Designing a nanobody against a Maribacter racemase family protein

How do you grip a surface where greasy side chains sit among charges of both signs? That is the problem posed by this site on an aspartate/glutamate racemase family protein from Maribacter. A binder has to cover the nonpolar atoms while leaving nearby charges either a partner or access to water.

The target sequence: MTRVGVLGTTGTILAKVYPEVLSKYGIEVIQPSEDIQDLFVHPSIYDTRYGIKAFSNPVHQKAKENLSMAATYLSRKGAQAVILGCTEIPLAIQYEKIENSLIIDATTVLASALIRESKKMEQLV

The starting binder, a 125-residue nanobody: QVQLQESGGGLVQAGGSLRLSCAASGRTFEIDLMGWFRQAPGKEREFVATIVLSGGRAYYTDSVKGRFTISRDNAKNTVYLQMNSLKPDDTAVYYCAAARAKYFDHKDENNVDYWGQGTQVTVSS

Modelled complex:
């Protein structure tokens, strides 16, 4: 896997958090264009009329549709997987694939890694 | 649905200024972009400016850059067009326009979902 897309907060995208880390391992990171971030991703999290921070149980249909459109954009740019890089986006994207790309929830990956590390520490004692 | 109400048009001397306002009401979560088109007598309606409501990114046609500024007040669901250094060529009916975000081309009038009734701006020499 050499190309991954990232959906995240505008701050995470502008700071290039994922490209700076993953490039060290030969992984190209595809981030949303400014227009995709500004029109589809950012407001789906933060817009007070429909964003996930305002409406999370259930998530507003406009946020779900817009985030799926952004994930599709990254898949069509050649991402083999799309990383959900904040805690809000998994509430709107609960499927495991979009087109030919895997969906990877960073929160779930972190939780699984912590459980594995906890079990390693038990075995060492 | 969404209703748009313009105000602020009028007669002004060349070199003067006007500020147009457009207030949106109704189901305002349906729109992501607001802006202005204008139509001079005998000409096609043309794009002037648009603003992304969530993030505030603004776009302008070349002939108004540096003279016109679009802004928004999301609490009032209102956008403004500050028009400075007005020229006789700016004489037109100015239409407020609103749209839901689409993959692209927010400058194309065929992608506008809602129109105001228009307000006349006349710039005398």
């Amino acid at each position: 896997m050499t190309r991954v897309g990232v959906l995240g907060t505008t701050g995470t995208i502008l700071a290039k958090v994922y490209p700076e880390v993953l490039s060290k391992y030969g992984i190209e990171v595809i981030q949303p264009s400014e227009d995709i971030q500004d029109l589809f991703v950012h407001p789906s999290i933060y817009d007070t009329r429909y964003g996930i921070k305002a409406f999370s149980n259930p998530v507003h249909q406009k946020a779900k549709e817009n985030l799926s459109m952004a994930a599709t954009y990254l898949s069509r740019k050649g991402a083999q997987a799309v990383i959900l890089g904040c805690t809000e986006i998994p509430l709107a994207i609960q499927y495991e694939k979009i087109e030919n790309s895997l969906i990877i929830d960073a929160t779930t990956v972190l939780a699984s890694a912590l459980i594995r590390e906890s079990k390693k520490m038990e075995q060492l004692v | 649905q969404v209703q748009l109400q313009e105000s602020g048009g009028g007669l002004v001397q060349a070199g003067g200024s006007l500020r147009l306002s457009c207030a949106a009401s109704g189901r305002t979560f349906e729109i992501d972009l607001m802006g202005w088109f204008r139509q001079a007598p005998g000409k096609e309606r043309e794009f002037v400016a648009t603003i992304v409501l969530s993030g505030g990114r603004a776009y302008y046609t070349d002939s108004v850059k540096g003279r016109f500024t679009i802004s928004r007040d999301n609490a009032k669901n209102t956008v403004y067009l500050q028009m400075n250094s007005l020229k006789p060529d700016d004489t037109a009916v100015y239409y407020c326009a609103a749209a839901r975000a689409k993959y692209f081309d927010h400058k194309d009038e065929n992608n506008v979902d809602y129109w105001g009734q228009g307000t006349q701006v006349t710039v005398s020499s």

All structures and binding changes here come from a computer model's assessment of predicted interfaces, not from measurements. Numbering runs sequentially along each chain and follows no antibody scheme.

The target's helices present acidic E34, D35 and D38, nonpolar I36, L39, F40 and M69, and basic K62, while its loops supply R49, Y50 and H60. Of the nanobody's three binding loops, CDR1 starts beside target R49 and K62, CDR2 by the acids, and CDR3 on the nonpolar patch. Each candidate is made from, and compared with, the current lead, the best design so far.

1. Problem: True or false: Y103->W changes predicted binding very little. Solution: True, and the starting design stays the lead. In CDR3, Y103 rests against target I36 and M69 and hydrogen-bonds to the M69 backbone. Tryptophan gives up that bond and I36, but lies against target M69 and Y73. The larger ring's new contact may offset the losses.

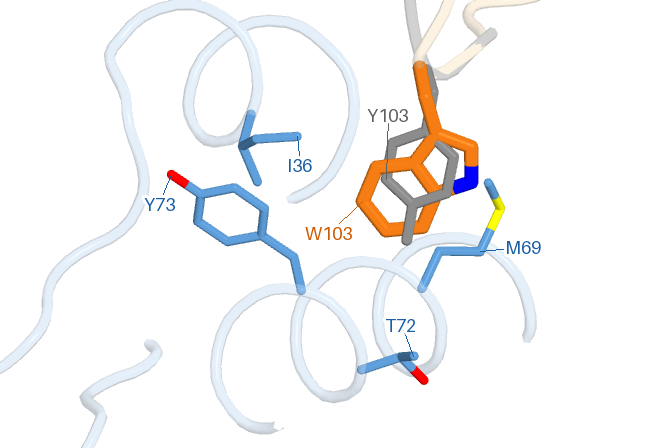
Y103->W beside target I36, M69 and Y73, with the old side chain gray, the new one orange and target residues blue. Throughout, dashed lines are the polar contacts of just the one model drawn; the description keeps to bonds found in a majority of the models.

2. Problem: Would you keep or drop a candidate with T28->D and E30->Q? Solution: Drop it; predicted binding suffers. In the lead's CDR1, T28 makes a backbone hydrogen bond to target R49, and E30 grazes target K62. The model cannot place the candidate reliably, so its contacts are unknown, and neither mutation can be blamed individually.

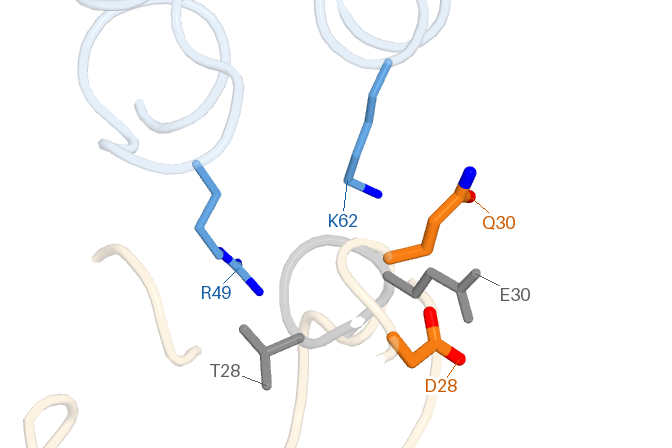
T28->D and E30->Q with target R49 and K62.

3. Problem: Does D32->K make the nanobody bind better? Solution: No, it is predicted to bind far worse. D32 in CDR1 forms a salt bridge with target K62. No dependable pose emerges with lysine, but a likely explanation is that reversing the charge turns attraction into repulsion.

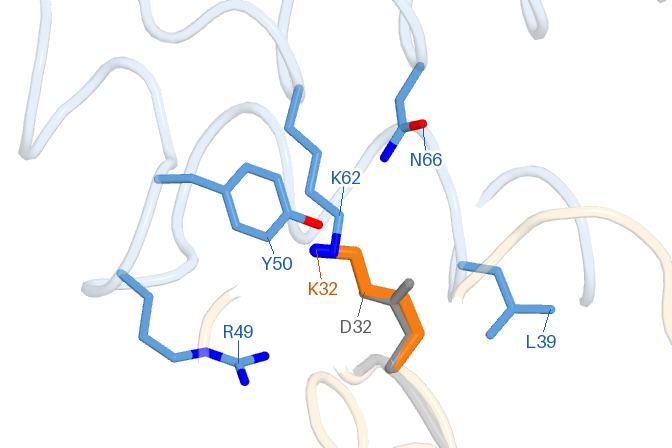
D32->K laid onto the earlier design's pose, near target R49, Y50 and K62.

4. Problem: Do D32->E, R57->Q and K102->F together strengthen the hold on the target? Solution: No, modelled binding gets much weaker. In the lead, D32 pairs with target K62, R57 in CDR2 pairs with target E34 and D38, and K102 in CDR3 brushes target F40. The candidate's placement is uncertain. Removing the charge at 57 or lengthening the acid at 32 could disrupt salt bridges, though the three effects cannot be separated.

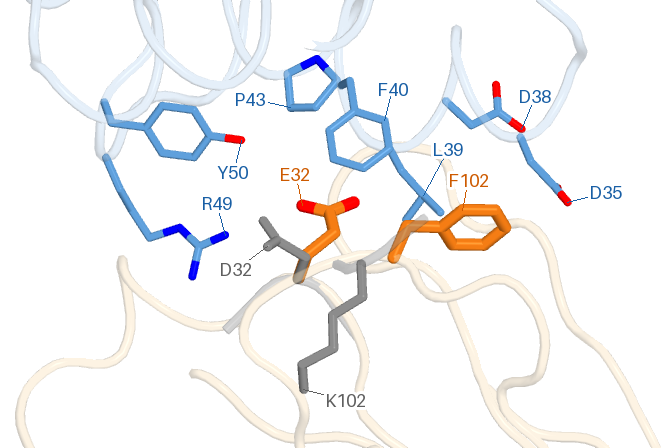
K102->F and D32->E laid onto the earlier design's pose, with target residues including L39, F40 and R49.

5. Problem: Is A101->R expected to keep, gain or lose binding? Solution: It is expected to lose binding. A101 in CDR3 nestles against target L39 and F40, whereas the arginine candidate finds no convincing pose. A long, charged side chain probably fits poorly where a methyl group meets a nonpolar surface.

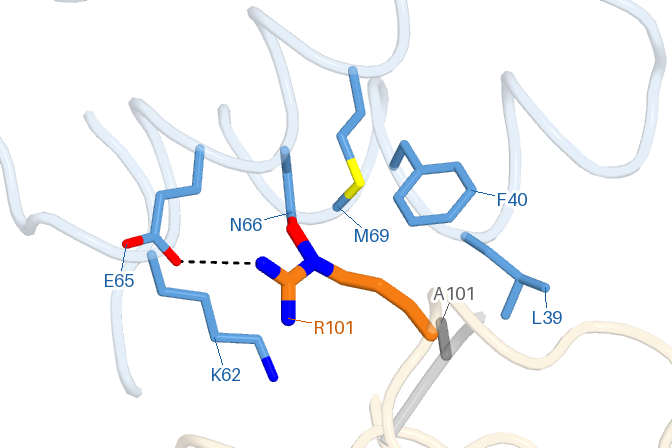
A101->R with target L39, F40, K62 and their neighbors.

6. Problem: True or false: G55->R makes little difference to binding. Solution: False; predicted binding improves, and this becomes the current lead. G55 in CDR2 has no lasting contact, but arginine lies against target D38 and H42 and forms a salt bridge with D38. Elsewhere, binder T28 gains a hydrogen bond to target R49 and binder S54 gains one to the target D38 backbone, while binder I31 loses its backbone bond to R49. Bringing a positive charge to the acidic patch plausibly drives the gain.

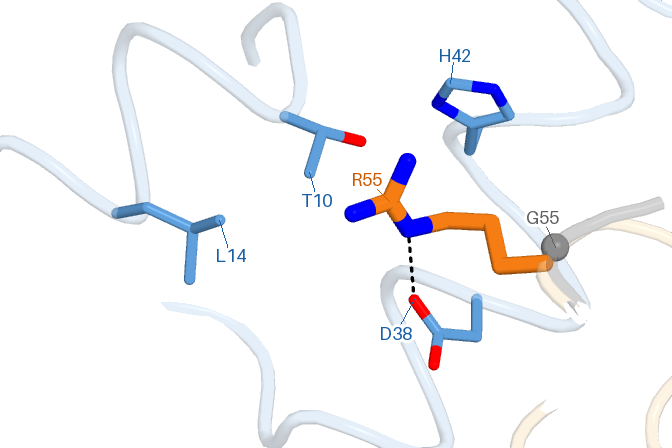
G55->R with target T10, L14, D38 and H42.

7. Problem: Would you keep R100->E or drop it? Solution: Drop it; computed binding declines. R100 in CDR3 touches target K62 despite their like charges, and forms a salt bridge with target E65. Glutamate pairs with K62 instead, but binder T28 loses a hydrogen bond to target R49, and binder F29 loses its backbone bond to K62. Relieving one repulsion seems to cost more than it returns.

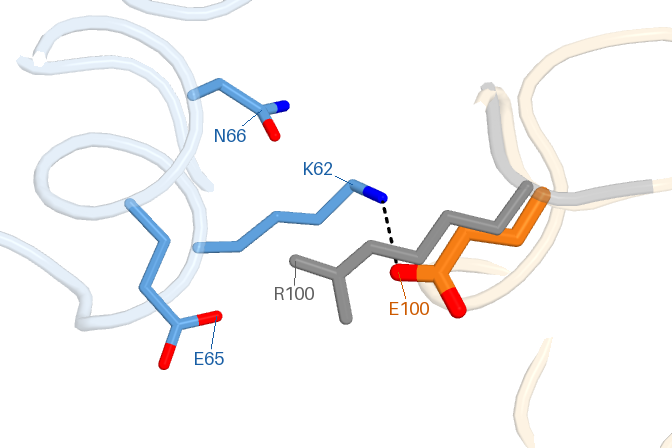
R100->E with target K62, E65 and N66.

8. Problem: Does H106->K make for better binding? Solution: No, predicted binding stays about the same, so the lead is unchanged. H106 in CDR3 has no stable partner, while lysine forms a salt bridge with target D35. Binder T28 also loses a hydrogen bond to target R49, which may cancel the benefit.

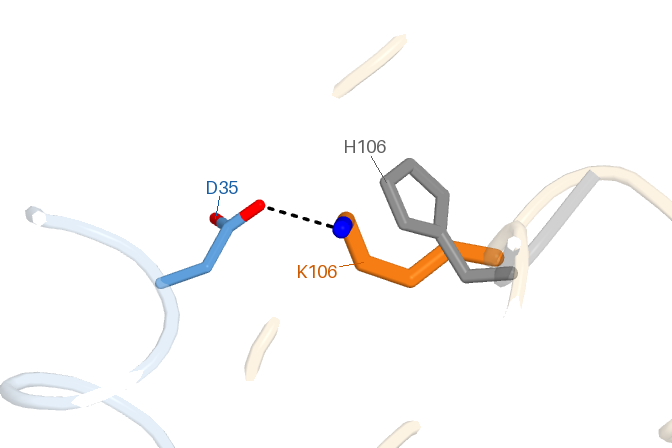
H106->K with target D35.

9. Problem: Does F29->D tighten the nanobody's grip? Solution: No, the modelled grip weakens. F29 in CDR1 leans on target R49 and H60 and makes a backbone hydrogen bond to target K62. Aspartate retains R49 and that bond but loses H60, and binder T28 loses a hydrogen bond to R49. Even beside an arginine, a small acid appears to be a poor substitute for the broad ring.

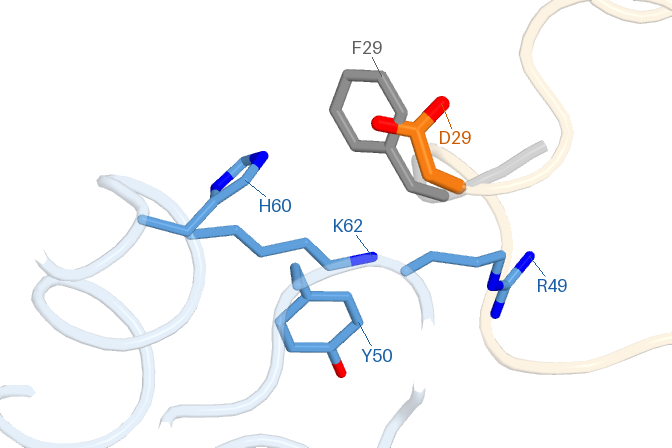
F29->D with target R49, Y50, H60 and K62.

10. Problem: Should we expect V52->I, Y59->M and K102->R to keep, gain or lose binding? Solution: Expect a gain; all three enter the current lead. In CDR2, isoleucine sits against target D38 and L39 as valine does, and methionine gives up tyrosine's hydrogen bond to target D35. Position 102 still only skims target F40, and binder T28 loses a hydrogen bond to target R49. These contacts do not explain the improvement.

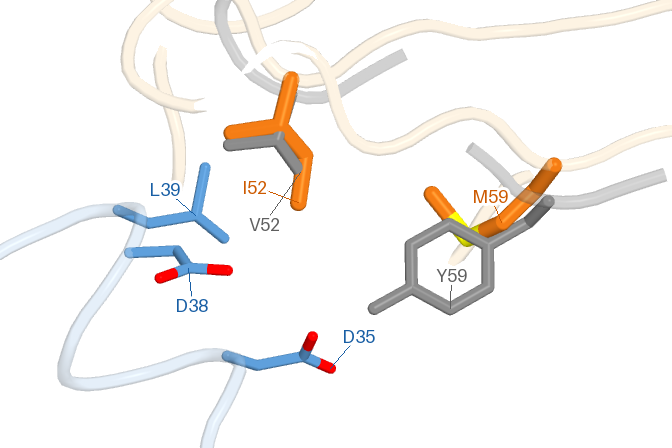
V52->I and Y59->M with target D35, D38 and L39.

11. Problem: True or false: L33->V with F104->E leaves binding nearly unchanged. Solution: False; computed binding improves, and both carry forward. In CDR1, the shorter valine keeps only a trace of leucine's contact with target L39. Position 104 in CDR3 has no consistent contact before or after. Binder R100 loses its contacts with target K62 and E65, shedding a repulsion along with a salt bridge. The source of the gain is unclear.

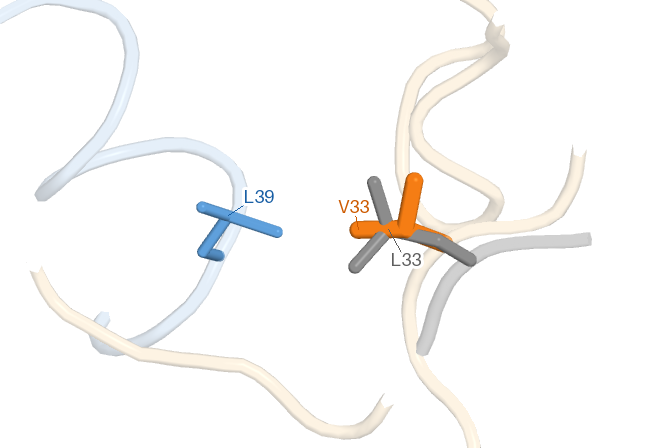
L33->V with target L39.

12. Problem: Is a candidate with E30->D and H106->K one to keep or drop? Solution: Drop it; predicted binding falls sharply. Either acid at 30 just grazes target K62. Lysine loses histidine's faint contact with target L39 and this time finds no salt bridge. Binder Y103 loses its contact with target F40, while binder I31 regains its backbone bond to target R49. The lost packing may matter. H106->K is neutral in candidate 8, but on a different lead, so E30->D cannot take sole blame.

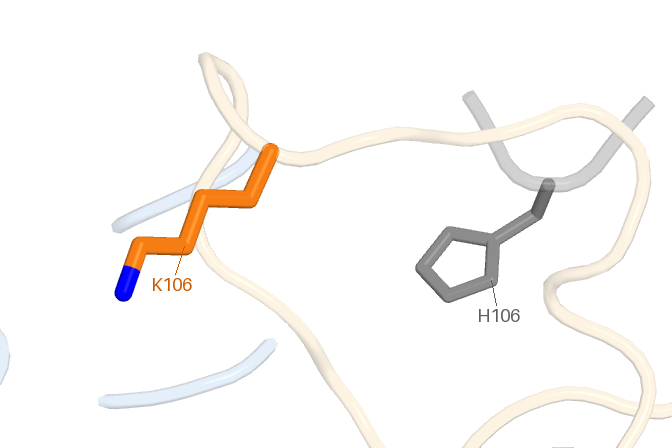
H106->K, with the old binder laid onto the new pose and no target residue close enough to draw.

13. Problem: Do R102->Y and H106->F improve binding? Solution: No, the model predicts much worse binding. R102 lightly touches target L39 and F40, and tyrosine retains only the touch on F40. Phenylalanine at 106 presses more fully on L39 than histidine does. Binder R100 returns to target K62 and E65, repulsion included. The contacts offer no clear reason for so large a loss.

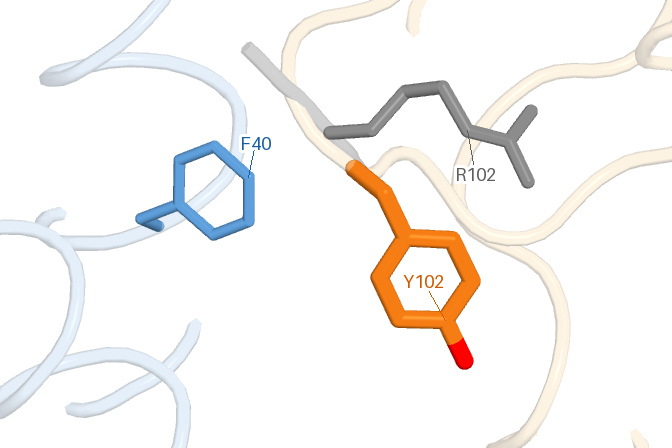
R102->Y with target F40.

14. Problem: Do F29->L and R102->G strengthen the hold? Solution: No, predicted binding is far weaker. Leucine contacts target R49, Y50 and K62, but lacks phenylalanine's H60 contact and backbone bond to K62. Glycine keeps just a slight contact with target F40. Binder T28 loses its backbone bond to target R49, and binder Y103 comes off F40. Removing a ring from CDR1 and adding flexibility to CDR3 may unsettle both loops.

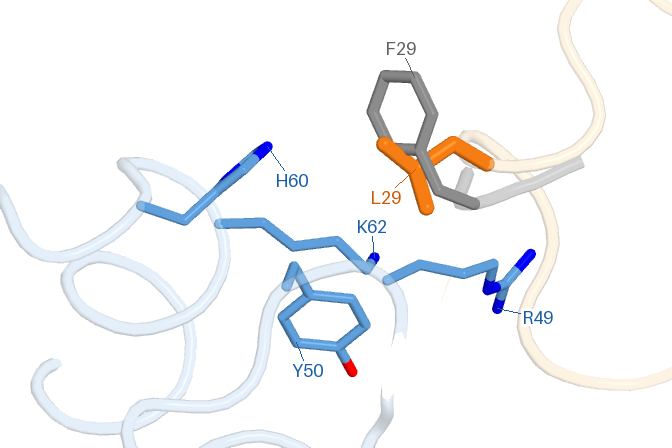
F29->L with target R49, Y50, H60 and K62.

15. Problem: Are R102->T and H106->V likely to keep, gain or lose binding? Solution: The prediction is a loss. Threonine brushes target L39 and F40, as arginine does, and also target M69. Valine loses histidine's marginal contact with L39, and binder E30 gains a backbone hydrogen bond to target K62. These small shifts leave the result unexplained.

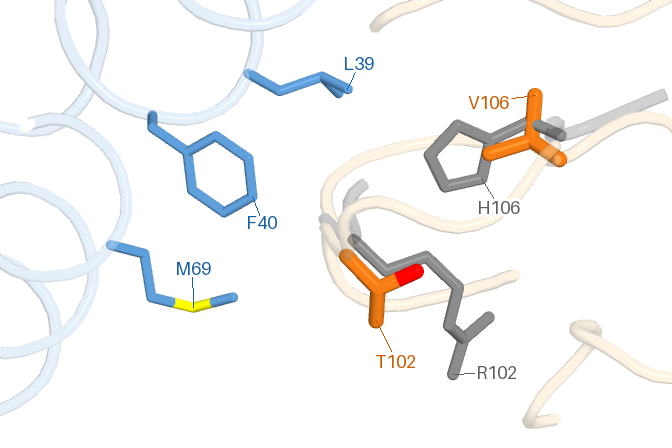
R102->T and H106->V with target L39, F40 and M69.

16. Problem: True or false: A99->G has little effect on predicted binding. Solution: True, and the current lead keeps its alanine. Neither residue at this CDR3 position makes sustained contact with the target, so the methyl group probably matters little to the interface.

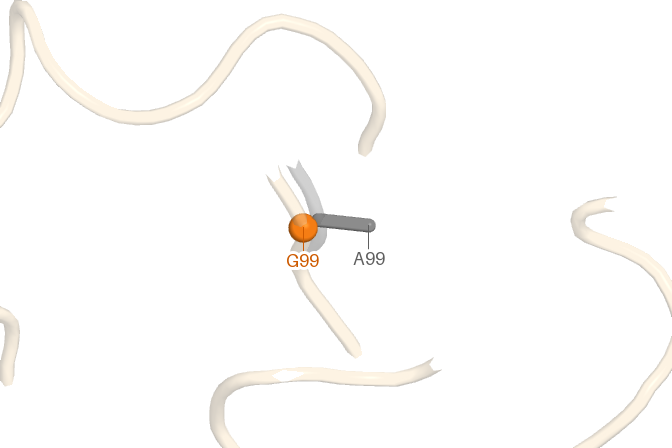
A99->G, with no target residue close enough to draw.

The best design is candidate 11, which carries L33->V, V52->I, G55->R, Y59->M, K102->R and F104->E. It is predicted to bind far better than the start, and its interface is modelled with confidence.

Its sequence: QVQLQESGGGLVQAGGSLRLSCAASGRTFEIDVMGWFRQAPGKEREFVATIILSRGRAMYTDSVKGRFTISRDNAKNTVYLQMNSLKPDDTAVYYCAAARARYEDHKDENNVDYWGQGTQVTVSS

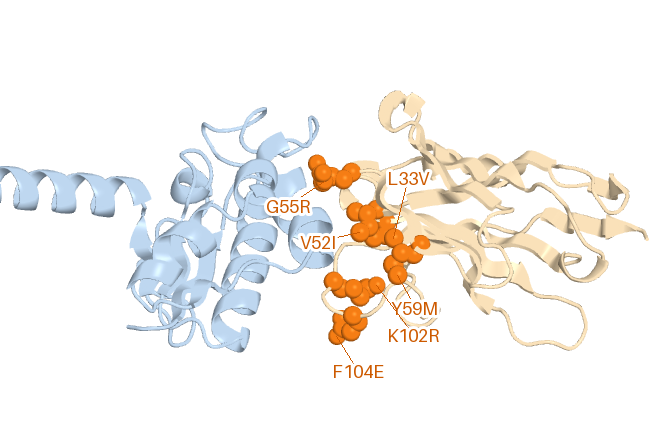
The final complex, with the target pale blue, the binder pale orange and side chains that differ from the start as orange spheres.

So what does this target want? At its acidic patch, the predictions favor long, positive side chains from CDR2. In the final design, binder R57 pairs with target E34, D35 and D38, and binder R55, the only improvement traced to a single mutation, engages target D38 and H42. Binder I52 adds packing alongside, and S54 a hydrogen bond.

On the basic side, the predictions favor an acid at binder position 32 facing target K62, a ring at 29 against target R49 and H60, and binder T28 hydrogen-bonded to R49. On the nonpolar patch, they favor a small residue at binder position 101 and an aromatic one at 103, where tyrosine and tryptophan fare alike.

They argue against lysine at 32, arginine at 101 and aspartate at 29. Binder R102 is also best retained, since every candidate replacing it fares worse, although each carries a second mutation. Finally, avoid judging a new salt bridge in isolation: those from binder positions 100 and 106 come with lost hydrogen bonds elsewhere and bring no predicted gain.